# A nanobody against an IclR-type helix-turn-helix protein

The binder covered a largely hydrophobic strand surface of the target, an HTH iclR-type domain-containing protein, along with neighbouring loops and the polar edge of a helix. All structures and binding outcomes here were computed, not measured.

Target sequence: MVRKVDQTKINKILEALKKHPEGTYVSQISRETNLAKTTVSYLINTKLKDKIQEIILGEKGLFKILKLKT

Starting nanobody: DVQLVESGGGLVQAGGSLRLSCAASGFTFSNTFMYWGRQAPGKGREWVSGISPGGDEIAYASSVKGRFTISRDNAKNTLYLQMNNLKPEDTALYYCVKYGARYDPEYGSVEVYDYWGQGTQVTVSS

The two are predicted to dock like this:
């Protein structure tokens, strides 16, 4: 049951990422999925870690852009 | 075709202010991370400030934080940089930059591919 609830949230995040093939960021994913930013960040860094490329914009990682790996 | 046209540069005395504008076309501006870069004579390009597509996430290089303010108007497809308390070390060619990313099939990864405008010159005299 916990795994199925996580999969629904994971699918929402994946759908949001597919809308933005050039990349997006946690705040936009949160708005589009109606999930809390902390939930989005947690799932990206745990369940989705191997499917997401983080793209760093600016010196010293000032922005983090999130994009699906191909 | 992506076009980025900067304006608002000029000669100003130290302590003065300038407002830069960047007119953007050829892409969906409201979906795009944008930033300002600059290049001083004899130096490499420096990242100055960036802004998210929605304008809700903003970052500054430490050298300009507190003095510069980035903003955008998505209805007008325009990026701005308000520069206050200018210093001689701010003298540089200032570029409007569109973030992009492209897939590199050789390495199976995404790489950053930015579009840079022609730049607008800012010269700060002491």
């Amino acid at each position: 049951m916990v795994r199925k609830v996580d999969q629904t949230k994971i699918n929402k995040i994946l759908e949001a990422l597919k809308k933005h093939p050039e990349g997006t960021y946690v705040s936009q994913i949160s708005r589009e999925t109606n999930l809390a930013k902390t939930t989005v960040s947690y799932l990206i860094n745990t369940k989705l870690k191997d499917k997401i490329q983080e793209i760093i914009l600016g010196e010293k990682g000032l922005f983090k852009i999130l994009k699906l790996k191909t | 075709d992506v076009q980025l046209v900067e304006s608002g540069g000029g000669l100003v005395q130290a302590g003065g202010s300038l407002r830069l504008s960047c007119a953007a076309s050829g892409f969906t501006f409201s979906n795009t991370f944008m930033y300002w870069g600059r290049q001083a004579p004899g130096k490499g390009r420096e990242w100055v400030s960036g802004i998210s597509p929605g304008g809700d996430e903003i970052a500054y290089a430490s050298s300009v934080k507190g003095r510069f303010t980035i903003s955008r108007d998505n209805a007008k497809n325009t990026l701005y940089l308000q520069m206050n308390n200018l210093k001689p070390e701010d003298t540089a060619l200032y570029y409007c930059v569109k973030y992009g990313a492209r897939y590199d099939p050789e390495y199976g990864s995404v790489e950053v591919y930015d579009y840079w405008g022609q730049g607008t010159q800012v010269t700060v005299s002491s």

Residues are numbered sequentially along each chain, not by an antibody scheme. Each trial made substitutions in the parent sequence, meaning the best design up to that point, and was compared with it.

## The hydrophobic strands and target Y25

Trial 1 made S52G+Y99I. In CDR2, S52 had hydrogen-bonded to target Y25 and rested against it. In CDR3, Y99 had lain across target I55, L57 and I65 while hydrogen-bonding to the backbone of E22. The binder with S52G+Y99I was a weaker predicted hit than the parent sequence. It could not be placed reliably on the target. Each substitution removed a hydrogen-bonding hydroxyl, so either might have been responsible.

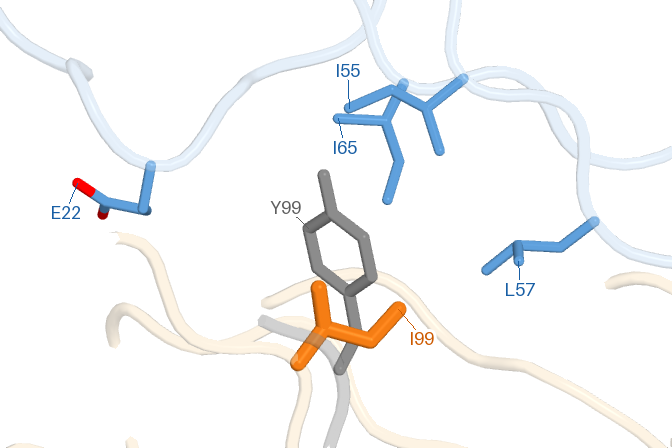
Y99I is shown with the old side chain in gray, the new one in orange, and target E22, I55, L57 and I65 in blue. Only one of the repeated predictions is pictured each time, with dashes for its possible hydrogen bonds; the description keeps to bonds found in a majority of the models.

Trial 2 made F33L+Y99G. In CDR1, F33 had touched target Y25, L57, F63 and I65, sharing L57 and I65 with binder Y99. Following F33L+Y99G, the binder was predicted to bind much more weakly. No dependable binding mode emerged. Taking two aromatic rings off one hydrophobic patch plausibly left it poorly covered.

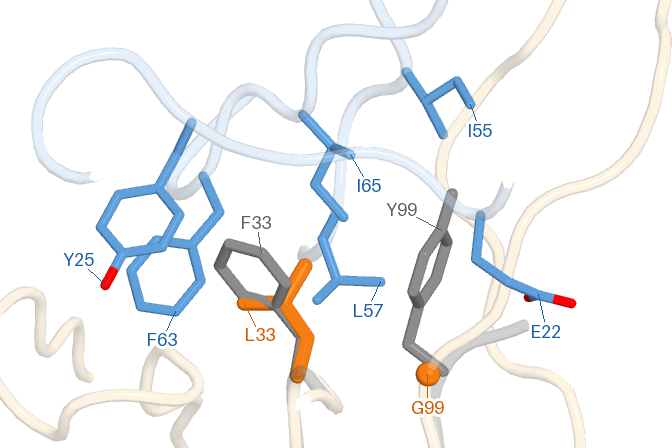
F33L+Y99G is laid onto the earlier design's pose, beside target E22, Y25, I55, L57, F63 and I65.

Trial 3 made P53V, at a CDR2 proline that had leaned on target Y25. Grafting P53V onto the parent sequence loosened its modelled grip. The variant's position was too uncertain to read contacts from. Since valine is also hydrophobic, the proline probably contributed through its ring shape or its restraint of the backbone.

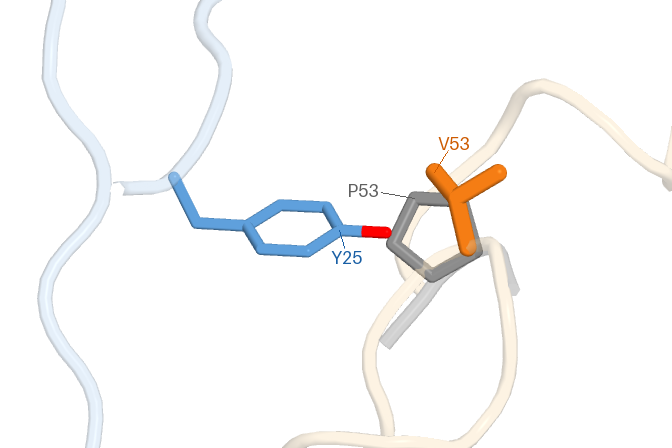
P53V is shown beside target Y25.

Trial 4 made S52T, replacing the serine that had touched and hydrogen-bonded to target Y25. Predicted engagement of the target by the S52T variant intensified greatly, and it became the parent sequence. T52 lacked the hydrogen bond but lay against both target Y25 and F63. Elsewhere, binder K98 formed a salt bridge with target E22, binder Y103 reached target K69, and binder F33 lost contact with target F63. Threonine's extra methyl group may have suited the two aromatic rings, although the new CDR3 contacts could also have contributed.

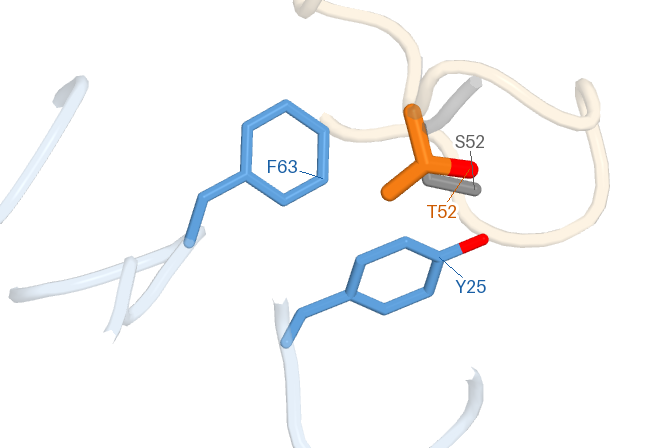
S52T is shown with target Y25 and F63.

Trial 5 made P53G+D56N. Both old residues had touched target Y25, and D56 had also hydrogen-bonded to it and formed a salt bridge with target R31. As for predicted binding, P53G+D56N hurt it badly. The complex was too uncertain to interpret. Glycine would loosen the loop and asparagine would remove the charge paired with the arginine, but these possible costs were not separated.

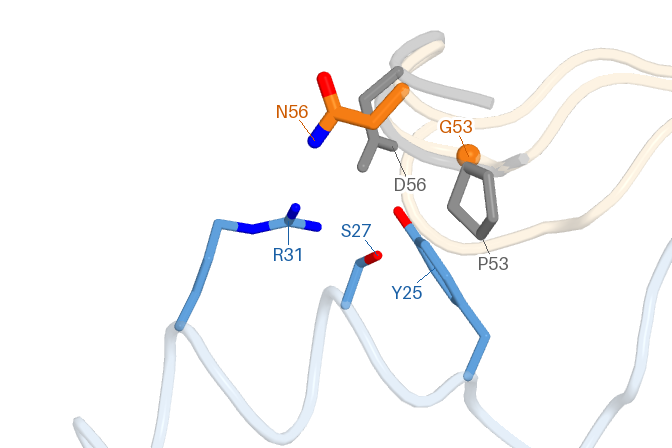
P53G+D56N is laid onto the earlier design's pose, near target Y25, S27 and R31.

## The strand ends and the helix edge

Trial 6 made Y35F+V110I. In CDR1, Y35 had touched target L57. In CDR3, V110 had sat against target Q53, I55 and K67, with a hydrogen bond from its backbone to Q53. The binder with Y35F+V110I was a far weaker computed hit than the parent sequence. F35 touched target L57 and F63, whereas I110 met K67 and T70 but no longer Q53 or I55. Among other shifts, binder K98 lost its salt bridge and binder Y103 left target K69. The larger isoleucine may have displaced CDR3, though the missing hydroxyl at position 35 could also have mattered.

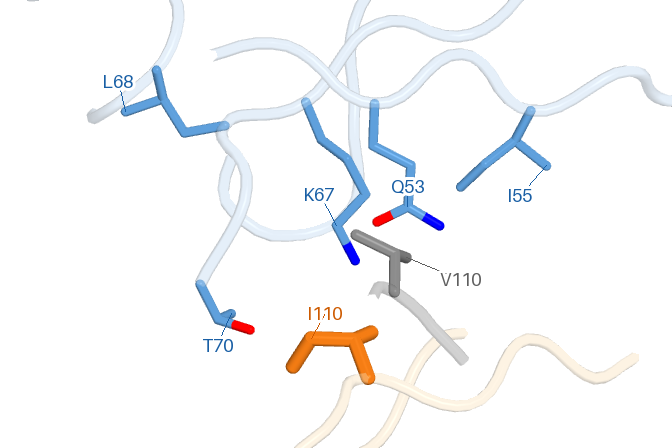
V110I is shown with target Q53, I55, K67, L68 and T70.

Trial 7 made T52S+E57N. T52 had contacted target Y25 and F63, while E57, also in CDR2, had touched target Y25 and hydrogen-bonded to S27 in the helix. Following T52S+E57N, the binder was expected to bind far more weakly. S52 regained its hydrogen bond to target Y25 but lost F63, and N57 touched both rings without bonding to S27. New hydrogen bonds from binder G54 to target Y25 and binder S62 to target E59 did not compensate. Undoing S52T probably explained much of the decline, leaving the cost of E57N unknown.

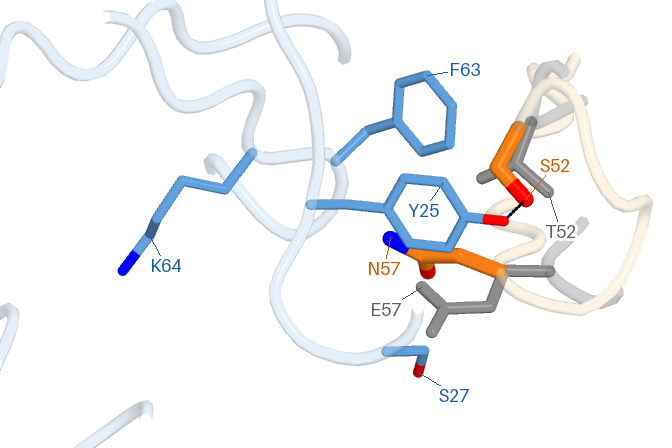
T52S+E57N is shown with target Y25, S27, F63 and K64.

Trial 8 made G54A+G100S. G54 in CDR2 had only grazed target Y25, and G100 in CDR3 had only grazed target E22. Grafting G54A+G100S onto the parent sequence improved its predicted grip, and both substitutions were carried forward. A54 brushed target Y25 and R31, and S100 remained at the fringe of E22, so the contacts did not explain the gain. Replacing a flexible glycine may have steadied either loop.

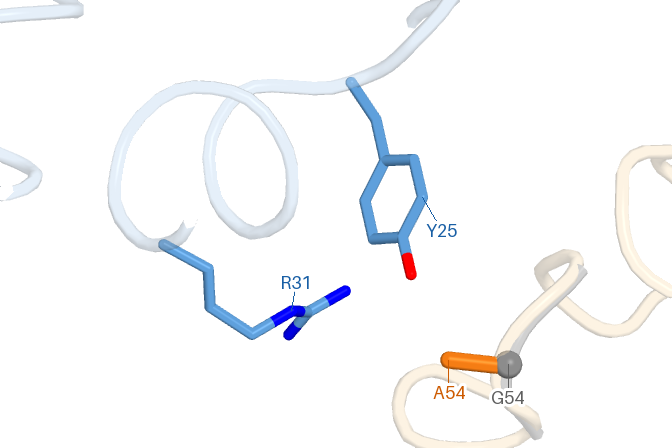
G54A is shown near target Y25 and R31.

## CDR3 between target E22 and the strands

Trial 9 made T52A+Y99F. T52 had rested on target Y25 and F63. Y99 had touched target E22, I55, L57 and I65 and hydrogen-bonded to the E22 backbone. Modelled engagement by the T52A+Y99F variant waned sharply. A52 still met both target rings and F99 still covered the three aliphatic residues, but the bond to E22 was gone, as was that between binder V110 and target Q53. The tyrosine hydroxyl may have anchored CDR3, although the smaller side chain at 52 could have shared the blame.

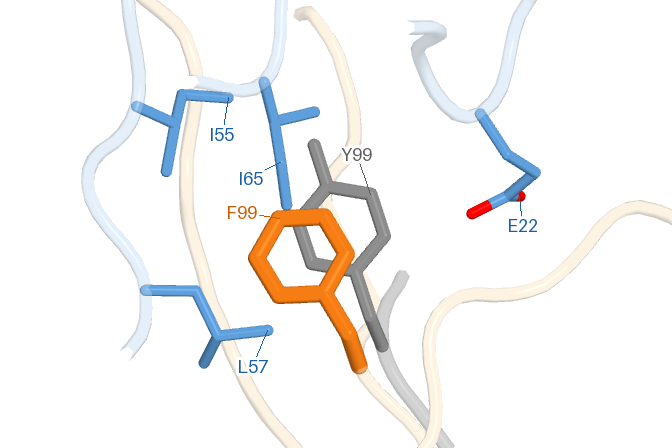
Y99F is shown with target E22, I55, L57 and I65.

Trial 10 made Y99N alone, at the same tyrosine spanning target E22 and the hydrophobic strands. For predicted binding, Y99N was very damaging. N99 reached only target L57, and binder F33, K98 and Y103 lost their respective contacts with target T24, E22 and K69. A short polar side chain apparently could neither cover the patch nor reach the backbone beyond it.

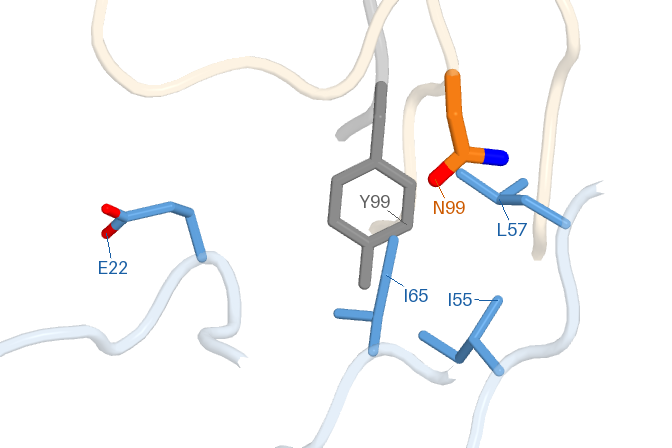
Y99N is shown against target E22, I55, L57 and I65.

## Around target L57, F63 and Y25

Trial 11 made G50S+Y107T. G50 in CDR2 had scarcely reached target F63, and Y107 in CDR3 had made no lasting target contact. The binder with G50S+Y107T was a stronger predicted hit and became the parent sequence. S50 settled against target F63, while T107 still had no consistent partner. Binder Y35 picked up contact with target L57, and the binder's framework residue W47 with target E59. Serine may have filled a small gap beside the phenylalanine, but an indirect effect of Y107T could not be excluded.

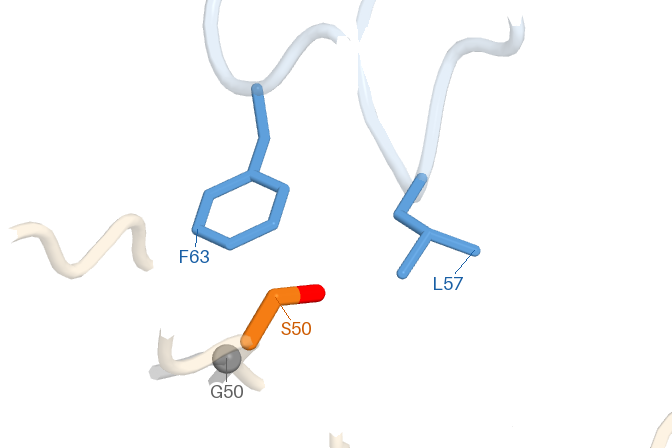
G50S is shown with target L57 and F63.

Trial 12 made F33I+D56W. F33 had by now been touching target T24, Y25, F63 and I65, and D56 had bonded to target Y25 and R31. Following F33I+D56W, computed binding was much weaker. No trustworthy placement was found. Isoleucine lacks a flat aromatic face, and tryptophan puts bulk where a negative charge had been, so either could have spoiled the fit.

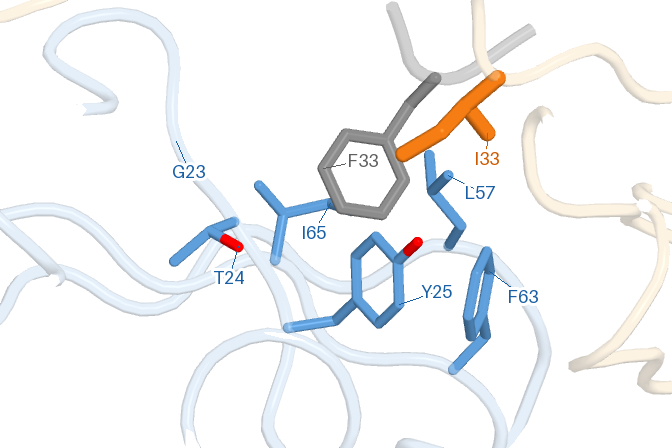
F33I is shown with target G23, T24, Y25, L57, F63 and I65.

Trial 13 made F33Y+P53I. Both old residues had pressed on target Y25, with F33 also meeting target T24, F63 and I65. Grafting F33Y+P53I onto the parent sequence greatly loosened its expected grip. The new contacts could not be assigned with confidence. Loss of the proline had already been unfavorable in trial 3, so whether position 33 could accept a hydroxyl remained open.

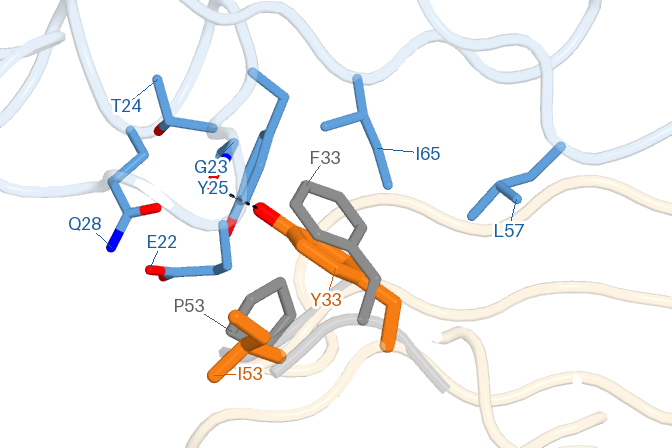
F33Y+P53I is shown among target residues including T24, Y25, Q28, L57 and I65.

Trial 14 made F33L+A54V. F33 had spanned target T24, Y25, F63 and I65, while A54 had only skimmed target Y25 and R31. Predicted engagement by the F33L+A54V variant fell steeply. L33 touched only target L57 and F63, and V54 just grazed R31. Binder D56 traded its hydrogen bond to target Y25 for one to S27, and binder S50 left target F63. Leucine seemed unable to bridge the target's loop and strand as phenylalanine had, though valine might also have shifted CDR2.

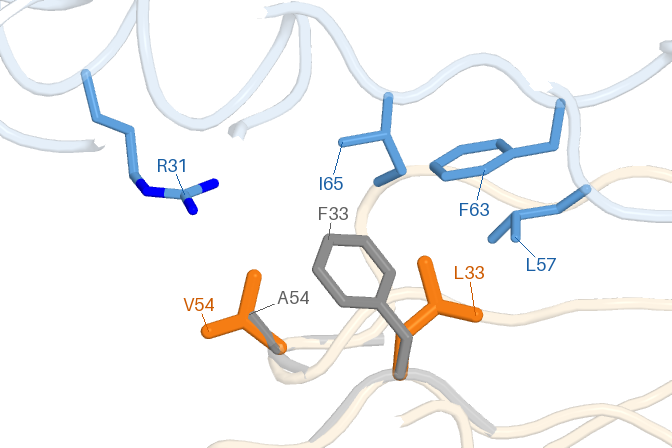
F33L+A54V is shown with the old binder laid onto the new pose, near target R31, L57, F63 and I65.

Trial 15 made Y35W+S50M. Y35 had rested on target L57, and S50 on target F63. When it came to modelled binding, Y35W+S50M hurt. M50 extended over target L57, G58 and F63, but W35 made no stable target contact. Two enlarged side chains may have competed for the same space, and methionine's wider reach did not make the pair favorable.

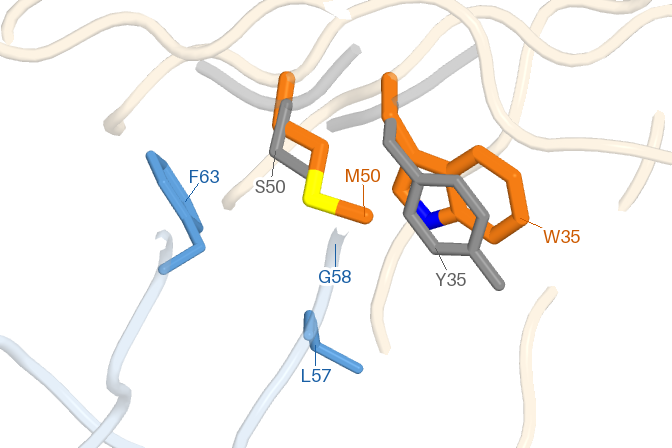
Y35W+S50M is shown with target L57, G58 and F63.

Trial 16 made F33I+Y99S. F33 had covered target T24, Y25, F63 and I65, and Y99 had linked target E22 to I55, L57 and I65. The binder with F33I+Y99S was a much weaker predicted hit than the parent sequence. Its placement was unresolved. As in trial 2, removing both rings probably stripped away much of the hydrophobic core of the interface.

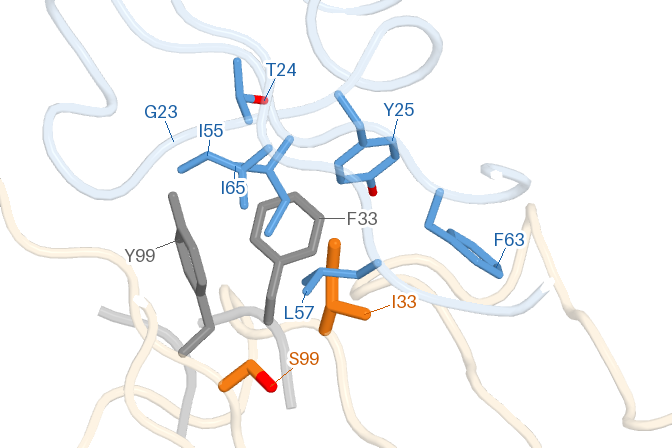
F33I+Y99S is shown among target residues including T24, Y25, I55, L57, F63 and I65.

Trial 17 made Y35G+S50T, at the residues that had touched target L57 and F63, respectively. Following Y35G+S50T, the binder was predicted to bind far more weakly. T50 kept contact with target F63, but G35 had no regular partner. Binder F33 gained target L57 and lost T24, while binder K98 and Y99 lost their salt bridge and hydrogen bond to target E22. Y35 may have braced its neighbours, although the branched threonine could also have disturbed them.

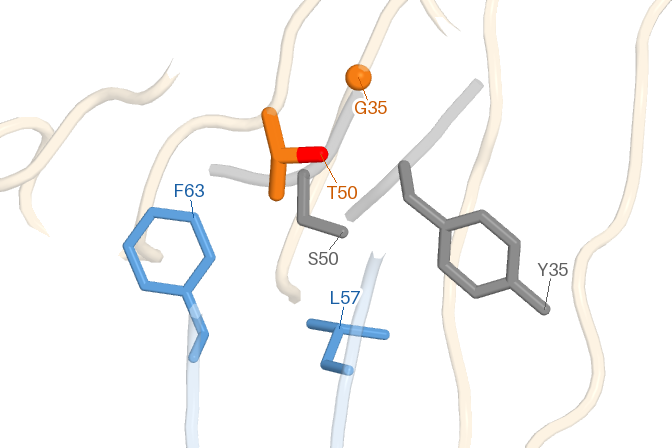
Y35G+S50T is shown with target L57 and F63.

## The whole interface

The best design came from trial 11 and carried G50S+S52T+G54A+G100S+Y107T. Its predicted binding was far better than that of the starting nanobody, and its interface was modelled with confidence.

Final sequence: DVQLVESGGGLVQAGGSLRLSCAASGFTFSNTFMYWGRQAPGKGREWVSSITPAGDEIAYASSVKGRFTISRDNAKNTLYLQMNNLKPEDTALYYCVKYSARYDPETGSVEVYDYWGQGTQVTVSS

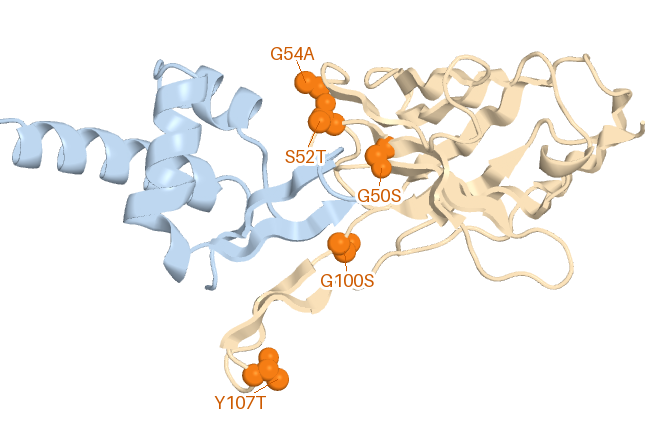
The whole final complex is shown with the target in pale blue, the binder in pale orange, and the side chains that differ from the start as orange spheres.

The predictions favored aromatic cover for the target's hydrophobic strands. Binder F33 joined target Y25 to F63 and I65, while binder Y99 covered target I55, L57 and I65 and bonded to the E22 backbone. Every variant that replaced F33, Y35 or Y99 fared worse, though of these only Y99 was changed alone.

Around target Y25 and F63, the predictions favored compact binder side chains: threonine at 52, the only improvement isolated by a single substitution, and proline at 53. Serine at 50, alanine at 54, serine at 100 and threonine at 107 were supported only as members of pairs. At the rim, the favored design paired binder D56 with target Y25 and R31, binder E57 with target S27, binder K98 with target E22, and the backbone of binder V110 with target Q53.

The predictions argued against trading the central rings for aliphatic or small polar residues, and against replacing P53. With less certainty, because the substitutions came in pairs, they also disfavored removing the acidic groups at binder positions 56 and 57 or adding further bulk at 35, 50, 54 and 110.